The binder covers a largely greasy patch of helix surface, edged by loops and dotted with charged residues, on the protein kinase domain-containing protein from Emiliania huxleyi. The binder is a nanobody, a single antibody domain that makes most of its contacts through three loops, CDR1 to CDR3. Every structure and every binding result described here was computed by a model; none was measured.

Target sequence: LTGMTGSLRYMAPEVALSQPYNHKAEVFSFTSLLYHMLSRRKPFEFMTPSVFLREACRGGNRPPLGKAWPAQLRGLVAAGWSAELAERPEFEAVVRALEAMPRE
Starting nanobody: QVQLQESGGGLVQAGGSLRLSCVASGRTSRKYAAVWFRQAPGKERKFVAAIMNSKTFYAESVKGRFTISRDNAKNTVHLQMNSLKPEDTAVYYCHSLFYHDDDFYWGKGTQVTVSS

Predicted starting complex, target first:
Amino acid sequence: LTGMTGSLRYMAPEVALSQPYNHKAEVFSFTSLLYHMLSRRKPFEFMTPSVFLREACRGGNRPPLGKAWPAQLRGLVAAGWSAELAERPEFEAVVRALEAMPRE
Amino acid sequence: QVQLQESGGGLVQAGGSLRLSCVASGRTSRKYAAVWFRQAPGKERKFVAAIMNSKTFYAESVKGRFTISRDNAKNTVHLQMNSLKPEDTAVYYCHSLFYHDDDFYWGKGTQVTVSS
């Protein structure tokens, strides 16, 4: 058994903490999918649910970004994972990054 | 050991409809997320639609014409494609992420050809 279910590791902090949220919560979740596809590693891979809530959601900790990624993609992932809803890009920017994803 | 199989592609005239399916086999949990991409000849793969935790998302070029849905009982994701245009011609790929699983799974694709 993993220590964290797939749905939780992709939740925005405000959703996981049962706080008010808007469409920017889904941007966070898509950013986590983008991270998974770019890095080929699960976001928050070795966190248990309690560690995820404490460190990622409340503490703001994020996985390291790939040094080989294009700078624009690194920036989009960093912004999409912002604790501040307004700093997260709109879904359309995330979709453009997905369109650039390597096949392999 | 999860295998993804896309189906439902084919040849259709412009204005027509197709319904694609993405079925998982093997030992799986319920799907958490599924994403459809498409790749036209000589082009990069492009995002089409996604469903994640009951929310749906669409590329602007297909919004209003395509509908993604999920049948959790059958562990199947569908893409209903209406009002098809020749520019929708592509191989369509389904990628899925399952609850309690370690990785994305990628299908082999299904060809959609829309004639004018």

Residues are numbered sequentially along each chain, not by an antibody scheme. The target's helices supplied the greasy residues F30, L33, M37, F91, V95 and L98, with acidic E26 and E99 among them; its loops added S7 and basic K42 and R103. In the starting model, the binder's CDR1 residues Y32 and A33 met the target's S7, Y10 and L33. Its CDR2 lay along the helices through M52, K55 and F57, while CDR3 placed F104 against L33, H36 and M37 and paired D102 with K42. This design was the first incumbent.

The first candidate carried K31F, in CDR1. The binder's K31 had no steady contact with the target. The modelled interface improved, and K31F became part of the incumbent. F31 touched nothing steadily either, but the pose shifted: the binder's F47 gained the target's F30 and E99, while H100 lost T5. Contacts at position 31 don't explain the gain, which may have come through the shift.

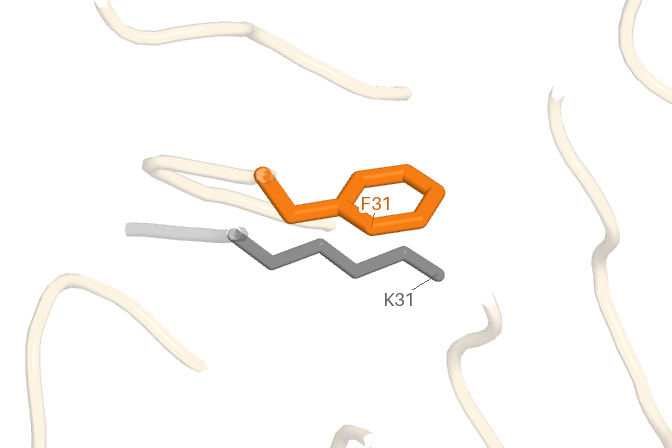
Close-up of K31F, with the old side chain in gray and the new one in orange; no target residue is near enough to be drawn. Each close-up shows one of several predicted models, with close polar atoms joined by dashes; the description keeps to bonds found in a majority of the models.

Another candidate combined Y32S in CDR1 with D101S in CDR3. Y32 had rested on the target's S7 and Y10; D101 had no steady contact. Predicted affinity was essentially unchanged, so the incumbent stayed. Both new serines made only glancing contact with the target's H36. Losing the tyrosine's contacts had no visible cost here, but with two edits together their separate effects can't be read.

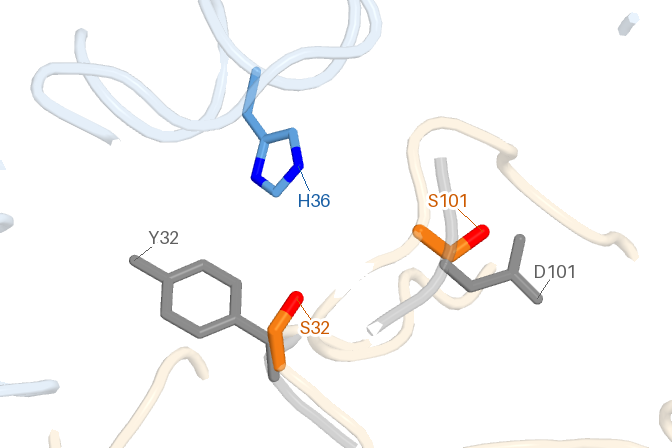
Y32S and D101S beside the target's H36, with the old binder laid onto the new pose.

In CDR2, F57L replaced an aromatic ring that lay against the target's E26, F30 and F91. The modelled interaction got stronger, and the substitution was kept. L57 held F30 and F91, gave up E26 and reached V95. The pose moved too, bringing K55 against F30 and F91 and E44 against R103, though F47 lost F30 and V95. A smaller, flexible greasy side chain probably suited this patch better.

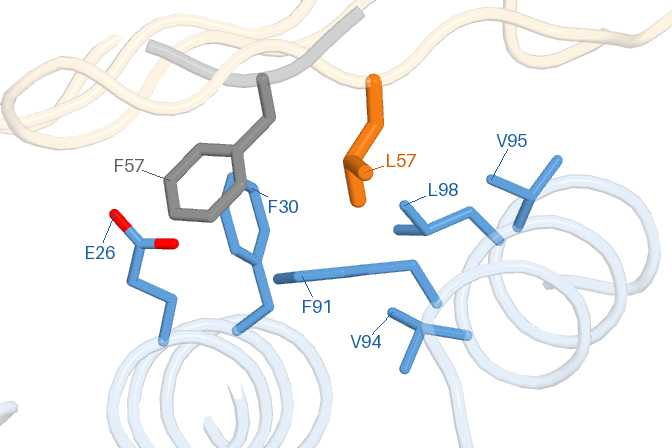
F57L against the target's E26, F30, F91, V94, V95 and L98.

A59Y put a large aromatic residue at the end of CDR2, where A59 had sat against the target's E99. The modelled interface deteriorated, and the incumbent was retained. Y59 lay on R103 instead, and the pose shifted. F47 traded L98 for M37, F37 lost M37, and the binder's E60 came near E99, a pairing of like charges. The likeliest reason is size: tyrosine needs far more room than alanine.

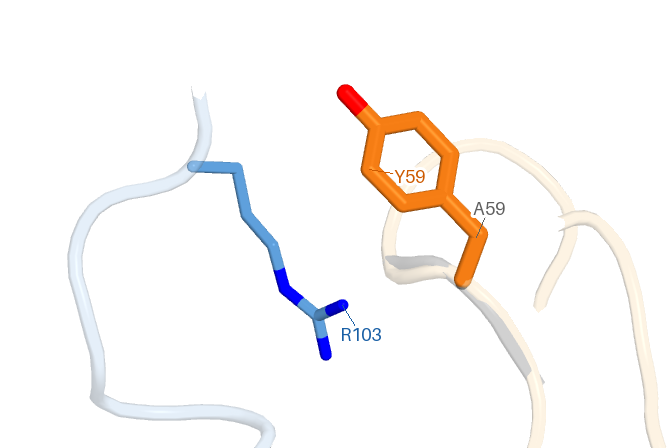
A59Y near the target's R103, with the old binder laid onto the new pose.

M52Y changed the middle of CDR2, where M52 lay against the target's Y10, S29, F30 and L33. Predicted affinity decreased, and the substitution was dropped. Y52 kept all of these but Y10. The shifted pose gave Y32 a side-chain hydrogen bond to the backbone of G6, yet F37 lost M37, E44 lost R103 and K55 lost F91. The rigid ring may have fitted less well than flexible methionine.

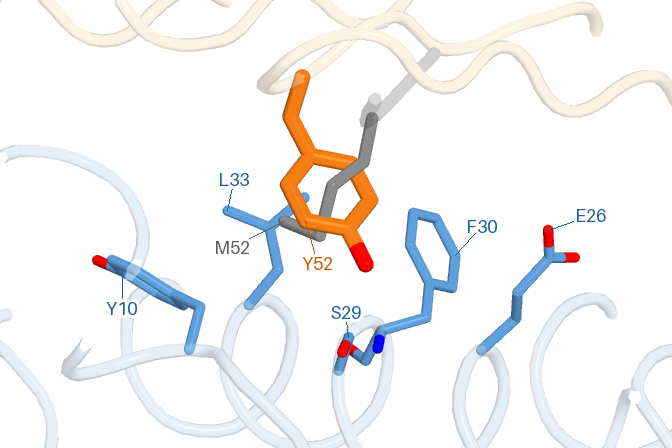
M52Y with the target's Y10, E26, S29, F30 and L33.

K55V, also in CDR2, removed a positive charge from a side chain that touched the target's E26, F30 and F91. The change was expected to help, and the incumbent took it on. V55 touched the same residues, and the only recorded loss was H100's contact with T5. Greasy valine probably suits the two phenylalanines better than charged lysine, even with acidic E26 close by.

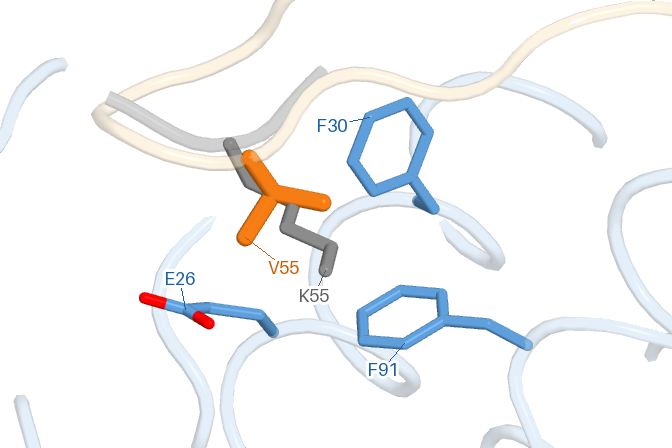
K55V against the target's E26, F30 and F91.

One candidate paired M52R in CDR2 with F104Y in CDR3. M52 had covered the target's S29, F30 and L33; F104 had covered L33, H36 and M37. The modelled interaction got much weaker, so neither edit was carried forward. R52 formed a salt bridge with E26, and the binder's D103 formed one with K42, but Y104 lost M37 and A33 lost L33. The pair alone can't show which substitution did the harm.

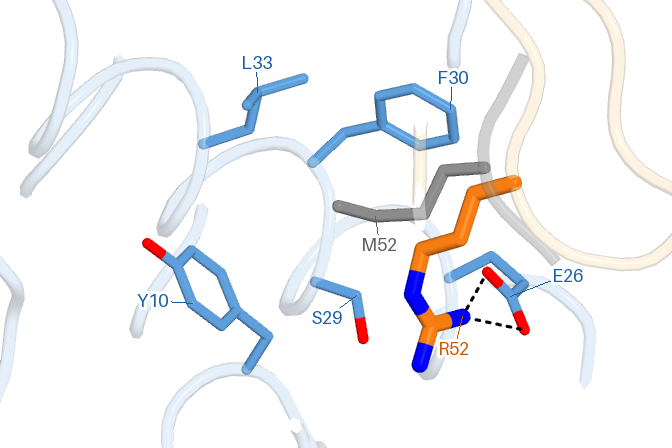
M52R, one of two paired edits, with the target's Y10, E26, S29, F30 and L33.

N53V swapped a polar CDR2 residue that had no steady contact with the target for a greasy one. The modelled interface deteriorated sharply, and the incumbent kept N53. V53 only brushed the target's E26. Neighboring S54 gained hydrogen bonds to E26, but F47 lost E99 and V55 lost F30. Valine's side chain can't hydrogen-bond, which probably makes it a poor neighbor for an acidic residue.

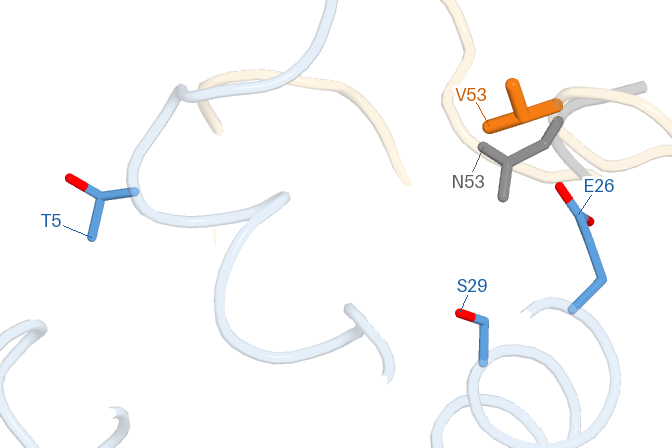
N53V near the target's T5, E26 and S29.

S54T, one position along in CDR2, added a methyl group to a side chain with no steady target contact. Predicted affinity neither rose nor fell appreciably, and the incumbent stood. T54 made no steady contact either, which fits the flat result.

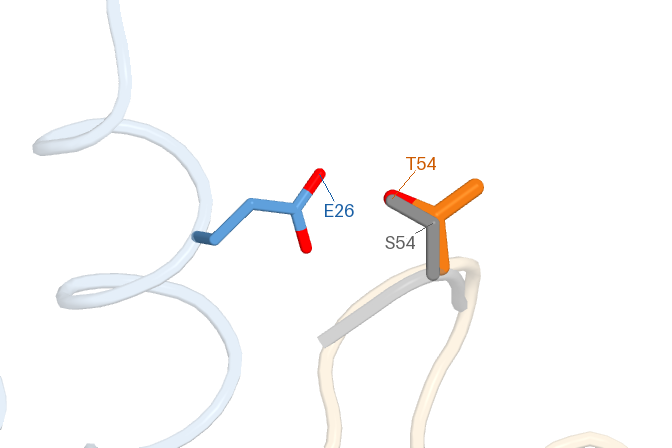
S54T, with the target's E26 nearby.

Y99V cut back a CDR3 tyrosine that only grazed the target's M4, G6 and S7. The modelled interaction was about as strong as before, and the incumbent was left alone. V99 grazed G6 alone. The ring had probably contributed little in this pose.

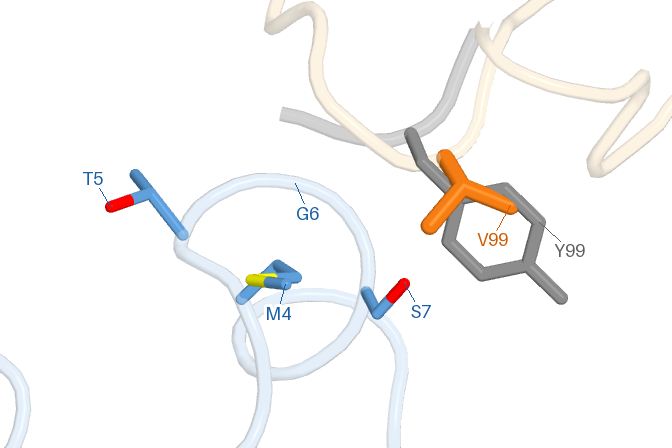
Y99V near the target's M4, T5, G6 and S7.

L97P altered CDR3 where L97 lay against the target's Y10. It was expected to hurt binding badly and was not adopted. P97 actually touched more of the target, adding L33 and H36 to Y10, but A33 lost L33 and D102 lost K42. Proline restricts the backbone, so it may have disturbed the loop around it.

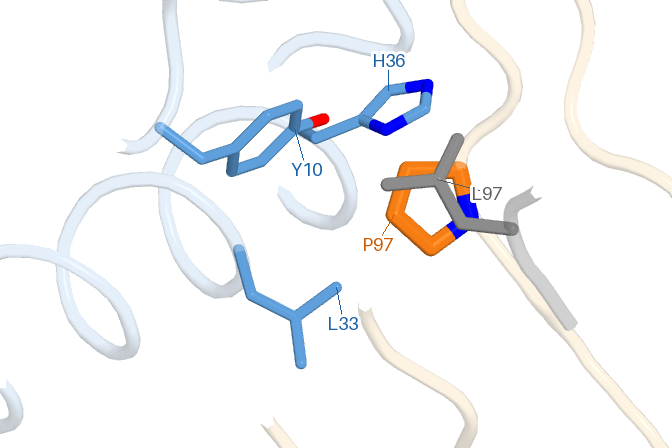
L97P with the target's Y10, L33 and H36.

F104Y was then modelled alone, adding a hydroxyl to the CDR3 ring that sat on the target's L33, H36 and M37. Predicted affinity decreased greatly, and F104 stayed. Y104 touched the same residues, while A33 again lost L33. The polar hydroxyl is probably unwelcome beside greasy L33 and M37. On its own, then, this substitution was enough to do large predicted harm.

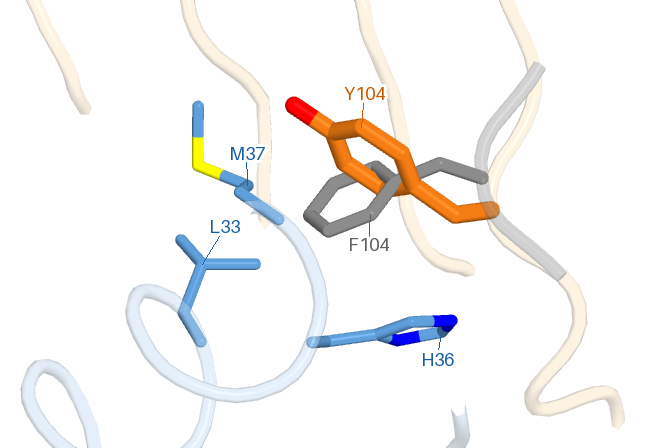
F104Y against the target's L33, H36 and M37.

A59V and L97I were combined in one candidate. In the incumbent, A59 lay against the target's E99 and L97 against Y10. The modelled interface deteriorated, and both edits were set aside. V59 kept E99, and I97 kept Y10 and added L33, but A33 lost its own hold on L33. Both new side chains are branched close to the backbone, which may have fitted poorly, though the blame can't be divided.

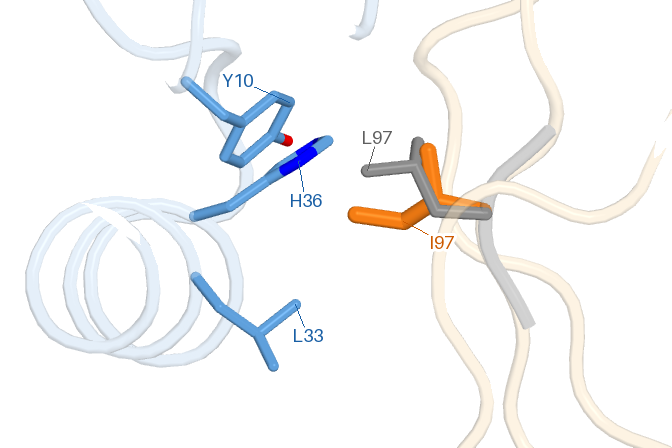
L97I, one of two paired edits, with the target's Y10, L33 and H36.

N53G returned to CDR2 and removed the side chain of N53, which had no steady contact with the target. Predicted affinity decreased, and the incumbent was unchanged. G53 made no steady contact, and the binder's K46 came near R103, another positive charge. Contacts at the site don't explain the loss; glycine's extra flexibility may have loosened the loop.

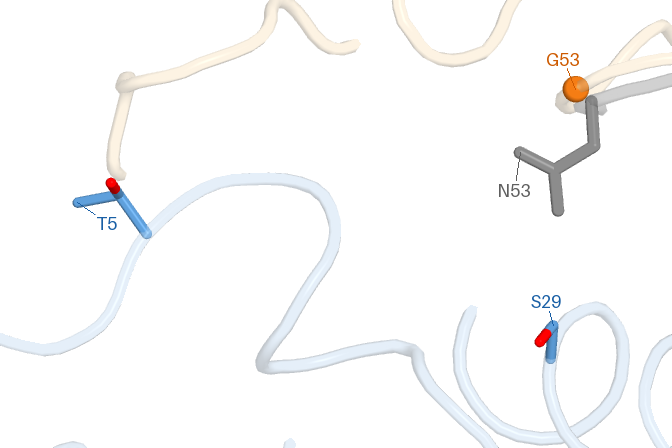
N53G near the target's T5 and S29.

Y32W enlarged the CDR1 ring that lay against the target's G6 and Y10. The modelled interaction became far weaker, and Y32 was retained. W32 kept Y10 and exchanged G6 for S7, while E44 lost R103. These modest changes don't account for so large a drop, though tryptophan's bulk may have been hard to fit.

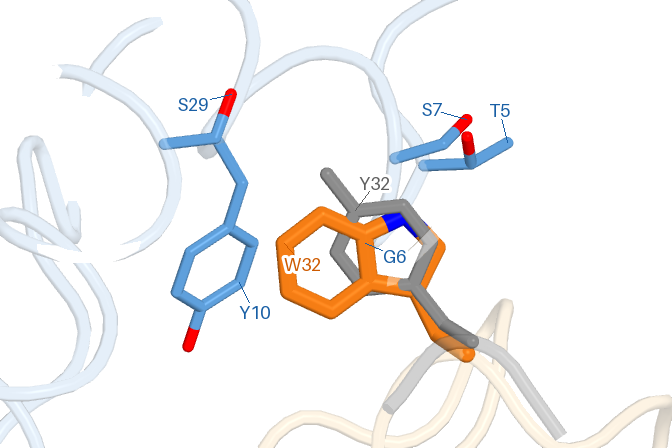
Y32W with the target's T5, G6, S7, Y10 and S29.

A further candidate joined M52R in CDR2 to H100D in CDR3. M52 lay against the target's S29, F30 and L33; H100 had no steady contact. Predicted affinity increased, and both substitutions entered the incumbent. R52 formed a salt bridge with E26 while still touching S29 and F30, and F37 gained M101. D100 made no steady contact. The opposite charges of R52 and E26 are a plausible reason, but H100D's share is unknown.

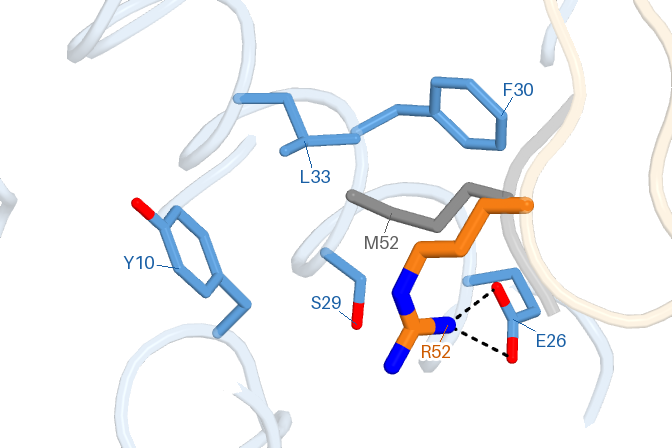
M52R, one of two paired edits, with the target's Y10, E26, S29, F30 and L33.

F31I in CDR1 came together with N53R in CDR2. F31 had no steady target contact, while N53, in this incumbent, hydrogen-bonded to the target's E26. The modelled interface improved again, and both edits were kept. R53 formed a salt bridge with E26; I31 still touched nothing steadily. Elsewhere, V35 gained M37, Y99 gained G6 and D102 gained Y10. The new charge pair probably helped, but F31I can't be ruled out as a contributor.

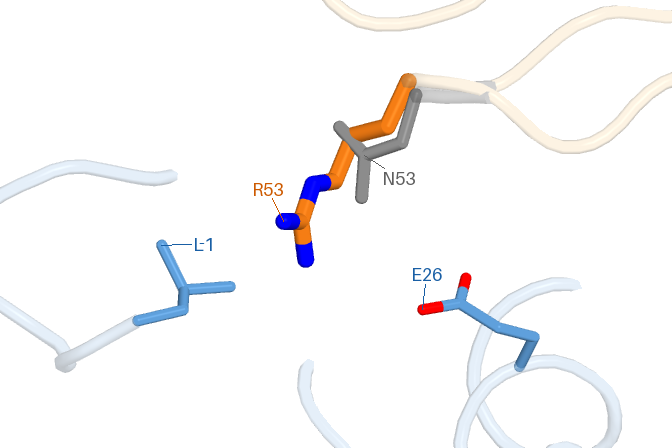
N53R, one of two paired edits, with the target's L1 and E26.

R52E reversed the charge of the CDR2 residue that held the target's E26 in a salt bridge and lay on S29, F30 and L33. It was expected to hurt, and the incumbent kept R52. E52 still touched S29 and F30, and its side chain hydrogen-bonded to F30's backbone, but the salt bridge and the contact with L33 were gone. Two acidic residues this close would be expected to repel.

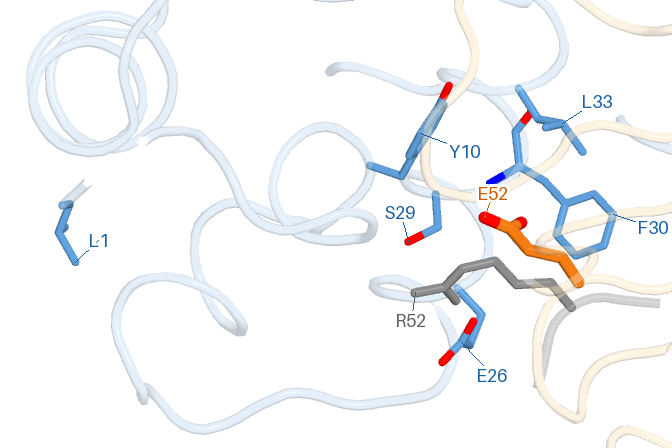
R52E with the target's L1, Y10, E26, S29, F30 and L33.

The overall best was therefore the design carrying K31I, M52R, N53R, K55V, F57L and H100D. Its predicted affinity was far higher than the starting design's, and the model was confident of the interface.

Best design: QVQLQESGGGLVQAGGSLRLSCVASGRTSRIYAAVWFRQAPGKERKFVAAIRRSVTLYAESVKGRFTISRDNAKNTVHLQMNSLKPEDTAVYYCHSLFYDDDDFYWGKGTQVTVSS

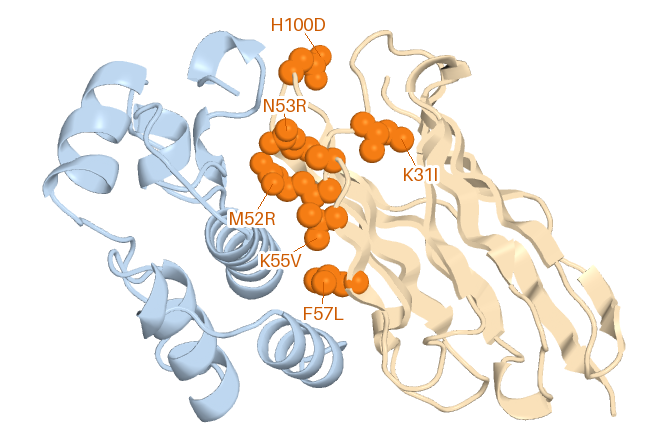
The whole final complex, with the target in pale blue, the binder in pale orange and the side chains that differ from the start as orange spheres.

For this target, the predictions favored a CDR2 that is greasy where it meets the helices and positive where it meets E26. Position 57 did better with leucine than phenylalanine, beside the target's F30, F91 and V95, and position 55 better with valine than lysine. Arginine at 52 and 53 paired with E26. At 52 it clearly outdid glutamate, though its gain over methionine arrived alongside H100D; at 53 its gain arrived alongside F31I, while valine and glycine there both looked harmful.

In CDR3, position 104 called for a purely greasy aromatic ring against the target's L33, H36 and M37, since one added hydroxyl was predicted to be costly. Leucine was the best residue seen at 97: proline looked very harmful, and isoleucine fared poorly only in company with A59V. D102 is worth keeping for the target's basic R9 and K42, although it was never varied.

Small alanine at 59, against E99, looked safer than tyrosine, and perhaps than valine. At 32, tryptophan is best avoided, while serine, tested only with D101S, seemed tolerable. Positions 54 and 99 offered little leverage in the substitutions tried. Position 31 mattered without touching the target steadily, a reminder that a contact list doesn't explain every prediction.